# Mutations in a minibinder against Holliday junction resolvase

A tyrosine stands out from a helix of Holliday junction resolvase, our target, with small and greasy side chains beside it and charged ones to either side. How should a 77-residue minibinder meet such a surface? All the structures and outcomes that follow are computed predictions, and none comes from an experiment.

Target sequence: MSMPNQYLDMSNKILNNKITIEMDGVPPPEIRGNSRSHYKITRHINRKRREAAKYLAMDTIHETGIQSLKPRVIVHYHFYNTREIDLDNLIIGMKSSLDGIVDSGLIEDDAPSKVKLEAEFSLCKKNEKKTLITVSEI

Starting binder: SRAAEFRRLVRTVGREPVHGRRAIFAALYVKVADSIGTFTPEEIRALTALLRQALRDSDPEVRAIARDILGIVRASQ

Backbone model:
Amino acid sequence: MSMPNQYLDMSNKILNNKITIEMDGVPPPEIRGNSRSHYKITRHINRKRREAAKYLAMDTIHETGIQSLKPRVIVHYHFYNTREIDLDNLIIGMKSSLDGIVDSGLIEDDAPSKVKLEAEFSLCKKNEKKTLITVSEI
Amino acid sequence: SRAAEFRRLVRTVGREPVHGRRAIFAALYVKVADSIGTFTPEEIRALTALLRQALRDSDPEVRAIARDILGIVRASQ
């Protein structure tokens, strides 16, 4: 039986202290690097995505018992979408989600000395659109 | 389908601990905000049933998120 999209897989692989959280879809156009949207619209979208990333990360912390990951960490975004979108624009759209992960306490902060960002993209079917956020200790 | 997913959640979400319920509804907010314009009447009915249950959740944060989602649904009608 297929897993509902809003039931994000919170399981953690214990090997190398690694946590993956899943967000539905990719960052919407309004918050991407190439957006021309008004600030009020982007602020609202970013606030709610920050909140969602925070709660998803907190659920993972509870499920795994891992309170936090020691710096330096790799934060890896794997975007799945039906059409290609430039990675730099998508990464900009992940700013609020990364802030939410910091808010959860999973990582200390997103300074360059603490976080290395990585990203990749895969084409997928409409029902497979998602963003996997993997946070792992180096 | 989304409607089947919402009906499953009606049956299962009450068994989740609070941190899981918060995560489920926070993620649901993002999905609904992004795609409400594409929901069928059946999907709206299933979502509304789930939200009505969430409005009675013991956790005030789950209730607040449910109210926010319901606001999006009502604005789309």

The binder's second helix runs along the target from H62 and D59, past that tyrosine, Y55, to D24. Its fourth helix meets target Y55 and K48. Mutations are always in the binder, and each candidate is built from and compared with the current lead, initially this starting design.

1. What happens if we combine E5Q and A23L? The candidate is predicted to bind far more weakly. Binder E5 has no lasting target contact, whereas A23 rests against target L56 and D59. The mutant cannot be placed reliably. Leucine may be too bulky here, though the two mutations are not tested separately.

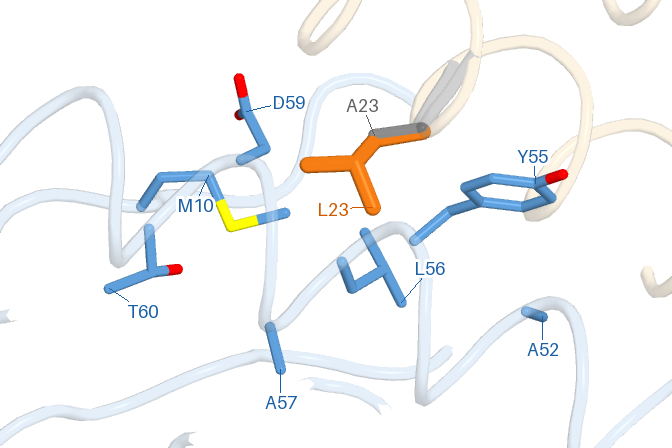
A23L overlaid on the earlier pose near target L56 and D59, with the old side chain gray, the new one orange and target residues blue. Each close-up shows one of several predicted models, with close polar atoms joined by dashes; the text goes by what most predictions agree on, which may be fewer bonds.

2. How about V30F with E61R? The modelled interface deteriorates sharply. Binder V30 lies against target R49, while E61 hydrogen-bonds to target Y55 near the like-charged E51. Arginine might seem to suit that acid, but both replacements are larger, and no convincing arrangement emerges to show which is at fault.

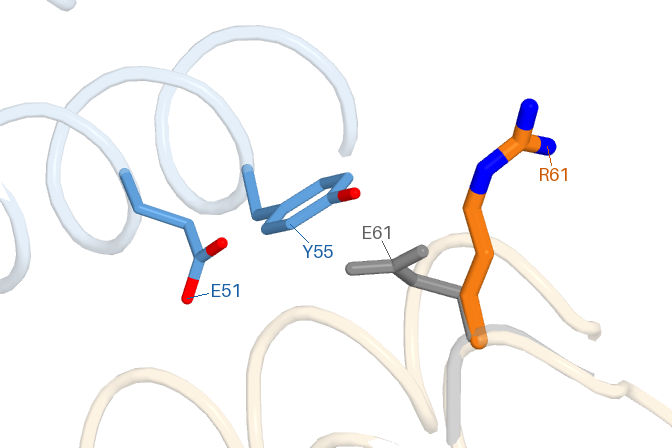
E61R overlaid on the earlier pose beside target E51 and Y55.

3. What does exchanging rings through H19Y do? Binding becomes much less likely, by the model. Binder H19 hydrogen-bonds to target D59 and leans on H62; with tyrosine, the placement is uncertain. Its hydroxyl probably sits too far out to reproduce that bond.

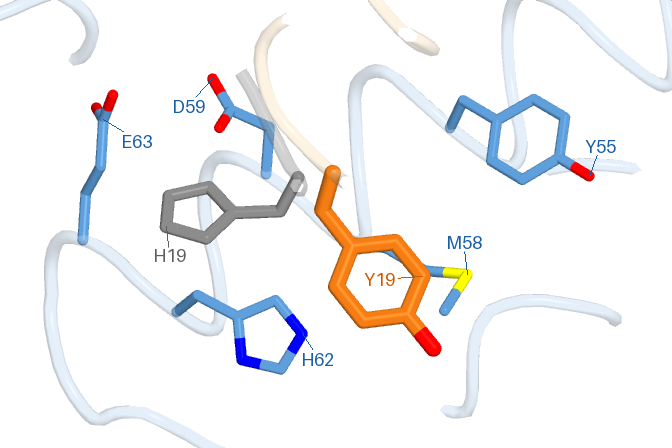
H19Y near target D59, H62 and E63.

4. And E61V by itself? It is predicted to diminish binding greatly, leaving no dependable pose. Valine removes a negative charge near target E51 but cannot hydrogen-bond to Y55. In this design, the loss may outweigh the relief.

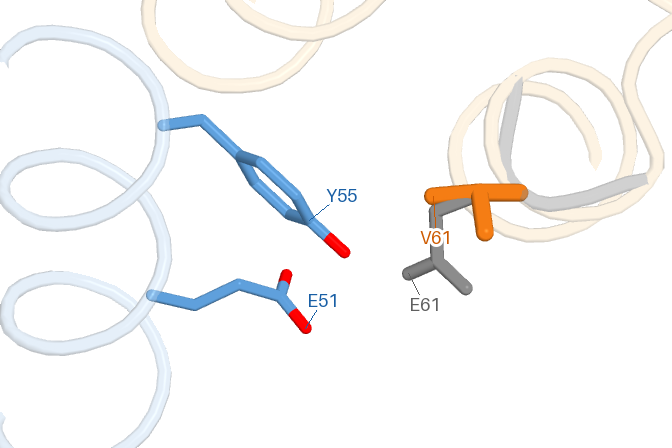
E61V superimposed on the earlier pose with target E51 and Y55.

5. Suppose we try H19E? This candidate is far less likely to bind, by the model, and its position is unresolved. An acid replaces the hydrogen-bond partner of target D59, so repulsion plausibly adds to the loss of histidine's fit.

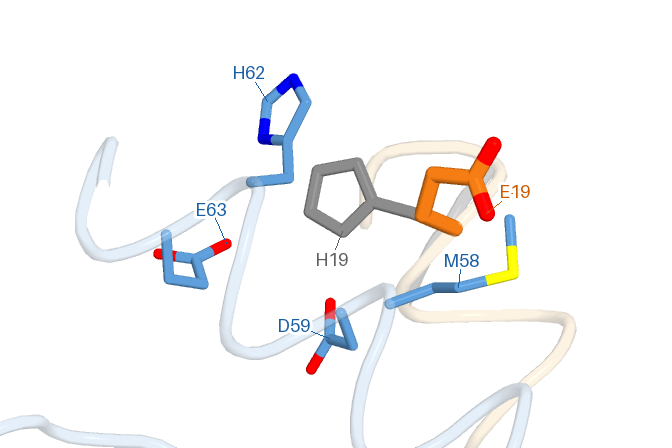
H19E set on the earlier pose near target D59 and H62.

6. What comes of D34E, which adds one methylene group? The binder is predicted to bind much more weakly. Its D34 only grazes target P28, yet the glutamate version has no trustworthy placement. The contacts do not explain this.

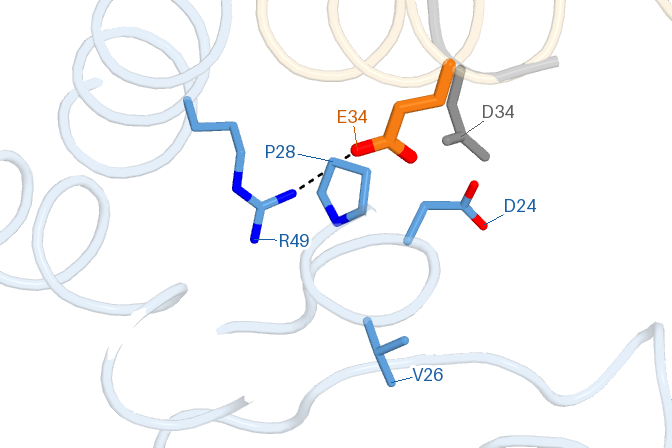
D34E with target D24, V26 and P28.

7. How does Y29W fare? The modelled interface improves greatly. Tyrosine hydrogen-bonds to target H44 and lies against K48; tryptophan gives up that bond and covers both K48 and R49. Its broader ring probably suits the long hydrocarbon stems of these basic residues. The binder also shifts, bringing its V30 against target M23 and its I65 against target Y55. This candidate becomes the current lead.

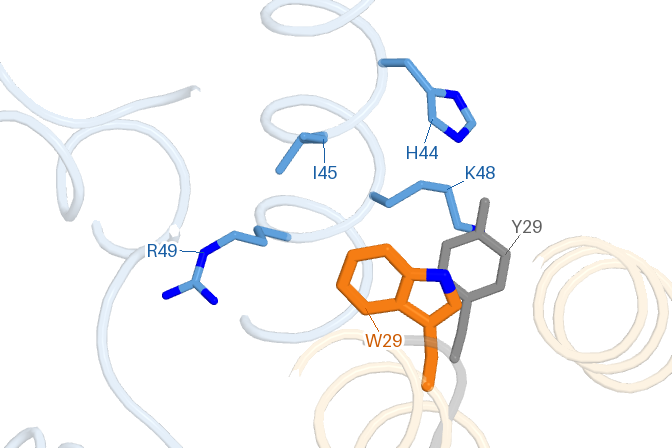
Y29W among target H44, K48 and R49.

8. What if E61V now accompanies I65F? The candidate is predicted to bind more tightly, and both mutations join Y29W in the current lead. Binder I65 contacts only target Y55, whereas F65 spans K48, E51, A52 and Y55. Binder V61 still touches that tyrosine, without the hydrogen bond or the like charge near E51, and binder A26 trades target Y55 for L56. Wider nonpolar coverage may make the bond dispensable, although neither mutation is isolated in this background.

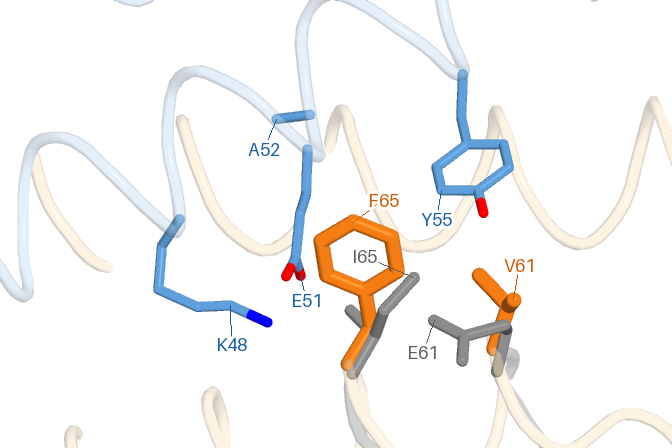
I65F and E61V with target K48, E51, A52 and Y55.

9. Where do R22F and A23K take us? They are predicted to diminish binding severely. Binder R22 lies along target Y55 and binder A23 against target D59. Ring stacking and a salt bridge are conceivable, but no credible complex appears, perhaps because lysine cannot fit in an alanine's space.

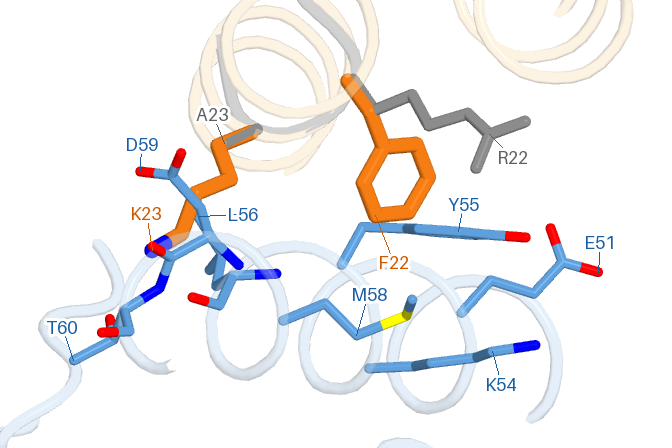
A23K and R22F overlaid on the earlier pose near target Y55, L56 and D59.

10. What about R22N with W29R? By the model, binding is much less likely, and the pose is unsettled. Asparagine offers target Y55 a shorter side chain, while arginine puts positive charge where tryptophan covers target K48 and R49. Either could be costly.

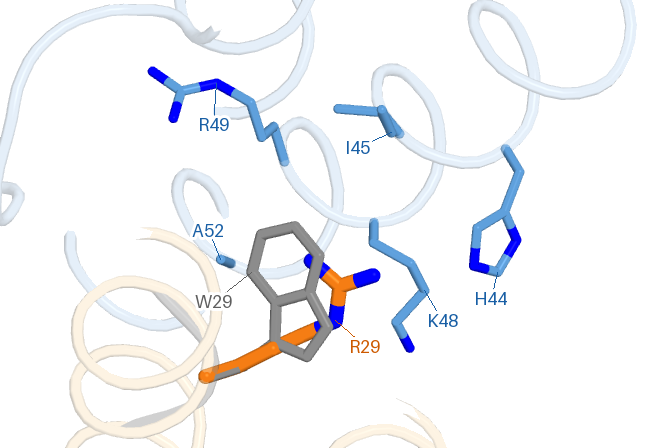
W29R set on the earlier pose beside target K48 and R49.

11. How does the pair A23H and F65Q behave? The modelled interface deteriorates badly, with no reliable arrangement left. Histidine may crowd target D59, and glutamine lacks the flat ring that reaches from target K48 to Y55. We cannot divide the blame.

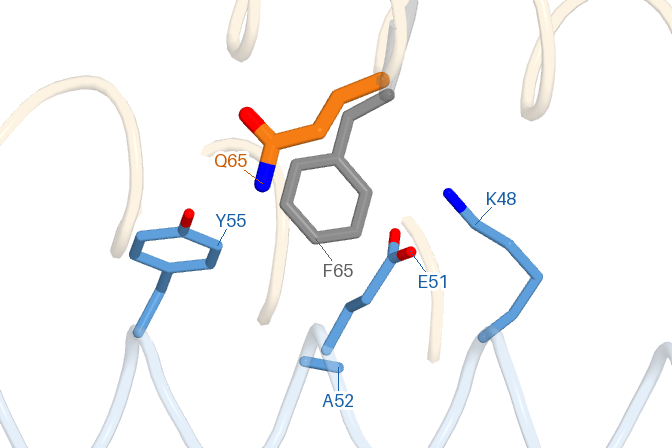
F65Q superimposed on the earlier pose with target K48, E51, A52 and Y55.

12. What follows from A26Q and F65Y? The candidate is predicted to bind far more weakly and cannot be positioned with confidence. Binder A26 nestles against target A52 and L56, and binder F65 also covers A52. Both mutations add size and polarity where space is probably scarce.

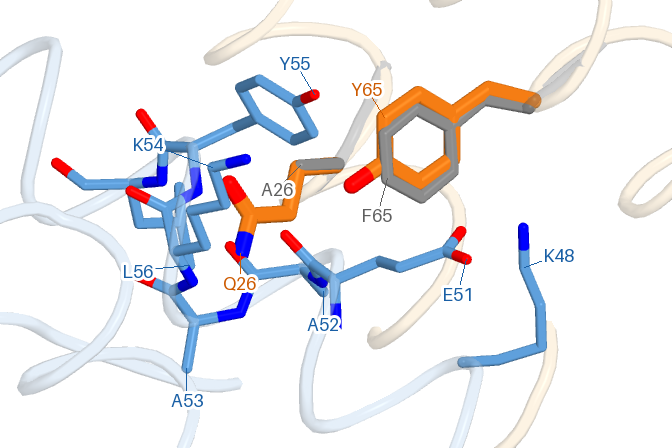
F65Y and A26Q overlaid on the earlier pose near target A52, Y55 and L56.

13. What does a positive charge do in H19K? It is predicted to diminish binding steeply. Lysine could in principle pair with target D59, yet no definite pose results. Histidine's shape, which lets it bond to D59 while touching target H62, seems to matter more than charge.

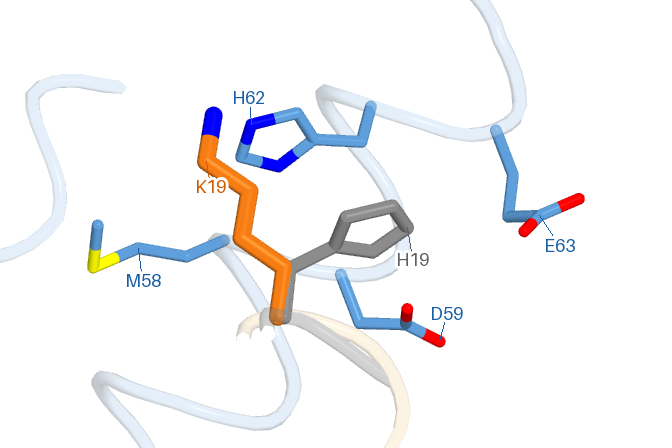
H19K set on the earlier pose near target D59, H62 and E63.

14. And H19N together with F65K? This binder is much less likely to bind, by the model, and sits differently. Its residue 19 leaves target D59 and H62 for M23 and D24, hydrogen-bonding to the D24 backbone. Its residue 65 leaves the patch around target A52 for salt bridges with D59 and E63. These new polar contacts apparently cannot replace the old fit.

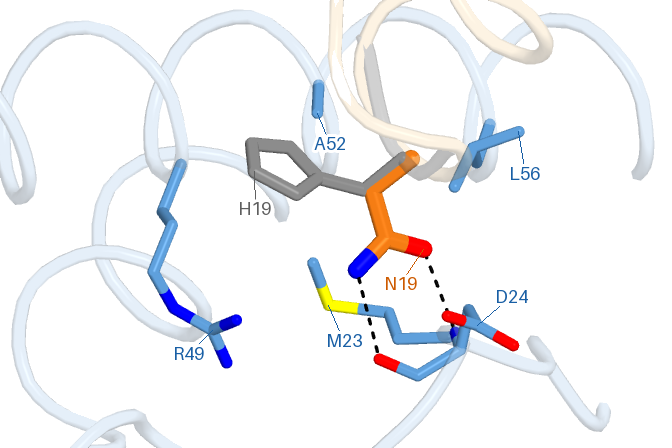
H19N near target M23 and D24, with the old binder overlaid on the new pose.

15. What is the effect of D34L? The modelled interface deteriorates greatly. Binder D34 only brushes target D24, G25 and V26; leucine settles against G25 and P28, while binder V30 loses target M23. Since glutamate also fares poorly, extra bulk here may be unwelcome, though the cause is unclear.

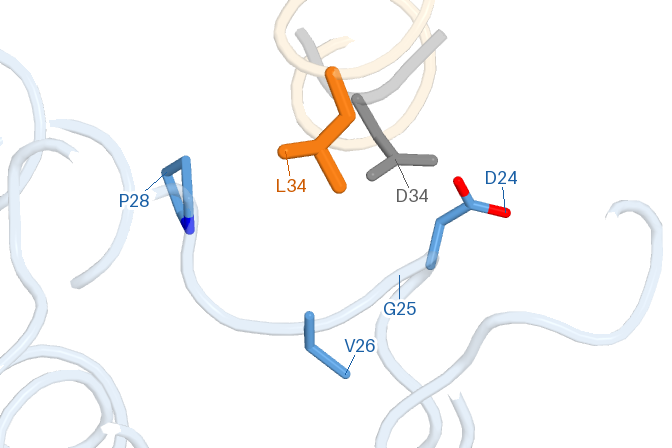
D34L beside target D24, G25, V26 and P28.

16. Suppose we pair W29Q with T38E? The candidate is predicted to bind more weakly. Glutamine keeps target K48 and hydrogen-bonds to E51 but loses R49, and binder residue 38 loses its faint touch on target K126. Elsewhere, binder G20 gains a backbone hydrogen bond to target D59 and binder A23 gains L56, but binder A26 exchanges A52 and L56 for Y55, and V30 parts from target M23. The added bonds seem not to repay the lost packing.

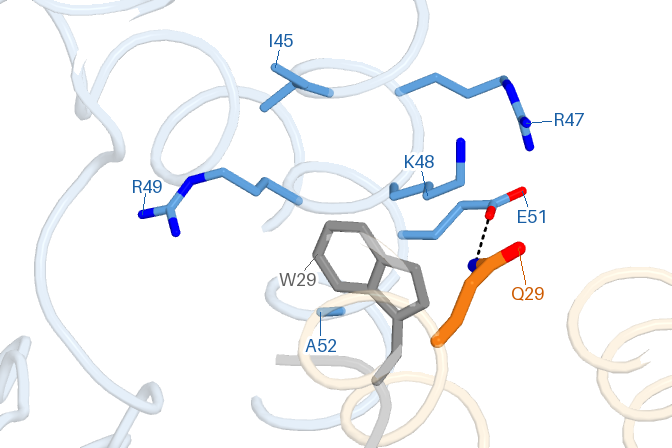
W29Q among target K48, R49 and E51.

17. What do G14D and V30G bring? They are predicted to diminish binding heavily. Binder position 14 has no persistent target contact in either form. Valine rests on target M23 and D24, whereas glycine hardly reaches D24, although binder W29 gains target A52. Lost packing and a less stable helix are plausible causes, but G14D may contribute.

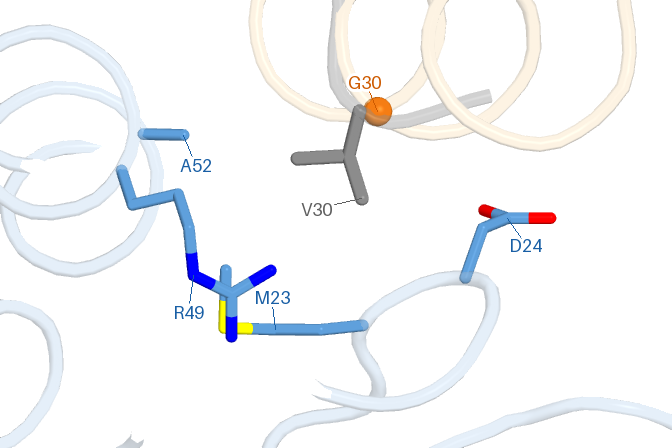
V30G with target M23, D24, R49 and A52.

18. How about adding a methyl group with G20A? Predicted binding is essentially unchanged. Both glycine and alanine merely skim target D59, so the methyl appears to add little. The current lead keeps glycine.

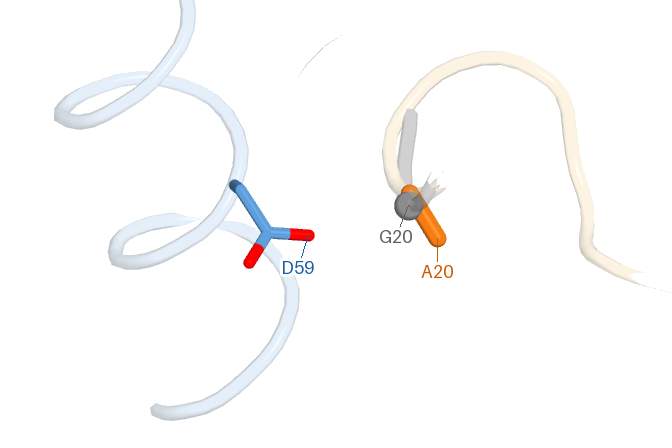
G20A beside target D59.

19. What does A23I do? The candidate is predicted to bind much more weakly, with no secure placement. Alanine sits directly against target D59, and branched isoleucine probably holds the helices apart. This single mutation supports the crowding suspected with leucine, lysine and histidine.

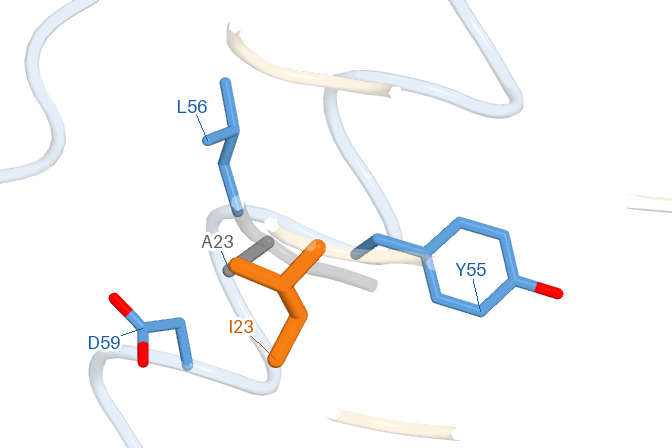
A23I overlaid on the earlier pose near target Y55, L56 and D59.

The best design overall is candidate 8, carrying Y29W, E61V and I65F. Its interface is modelled with confidence, and it is predicted to bind far more tightly than the start.

Final binder: SRAAEFRRLVRTVGREPVHGRRAIFAALWVKVADSIGTFTPEEIRALTALLRQALRDSDPVVRAFARDILGIVRASQ

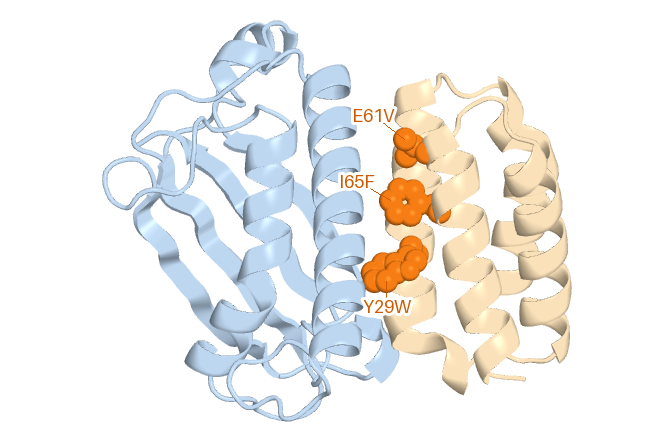
The whole final complex, with the target pale blue, the binder pale orange and the side chains that differ from the start as orange spheres.

So what does this target want from a binder? The predictions favor two broad aromatic side chains: tryptophan at binder position 29 across target K48 and R49, and phenylalanine at 65 across target K48, E51, A52 and Y55. Valine at 61 suits target Y55 in their company, though not in the starting design. At one end, the predictions favor histidine at 19 for target D59 and H62; at the other, valine at 30 for target M23 and D24. The best design also keeps binder R22 against target Y55, and salt bridges from binder K31 and D68 to target D24 and K48, though those bridges are never tested.

Where the helices approach closely, the predictions favor alanine at binder position 23 and, less certainly, at 26. They argue against adding bulk there, replacing binder H19 or D34, or trading the aromatic rings for polar side chains merely because a hydrogen bond or salt bridge looks available.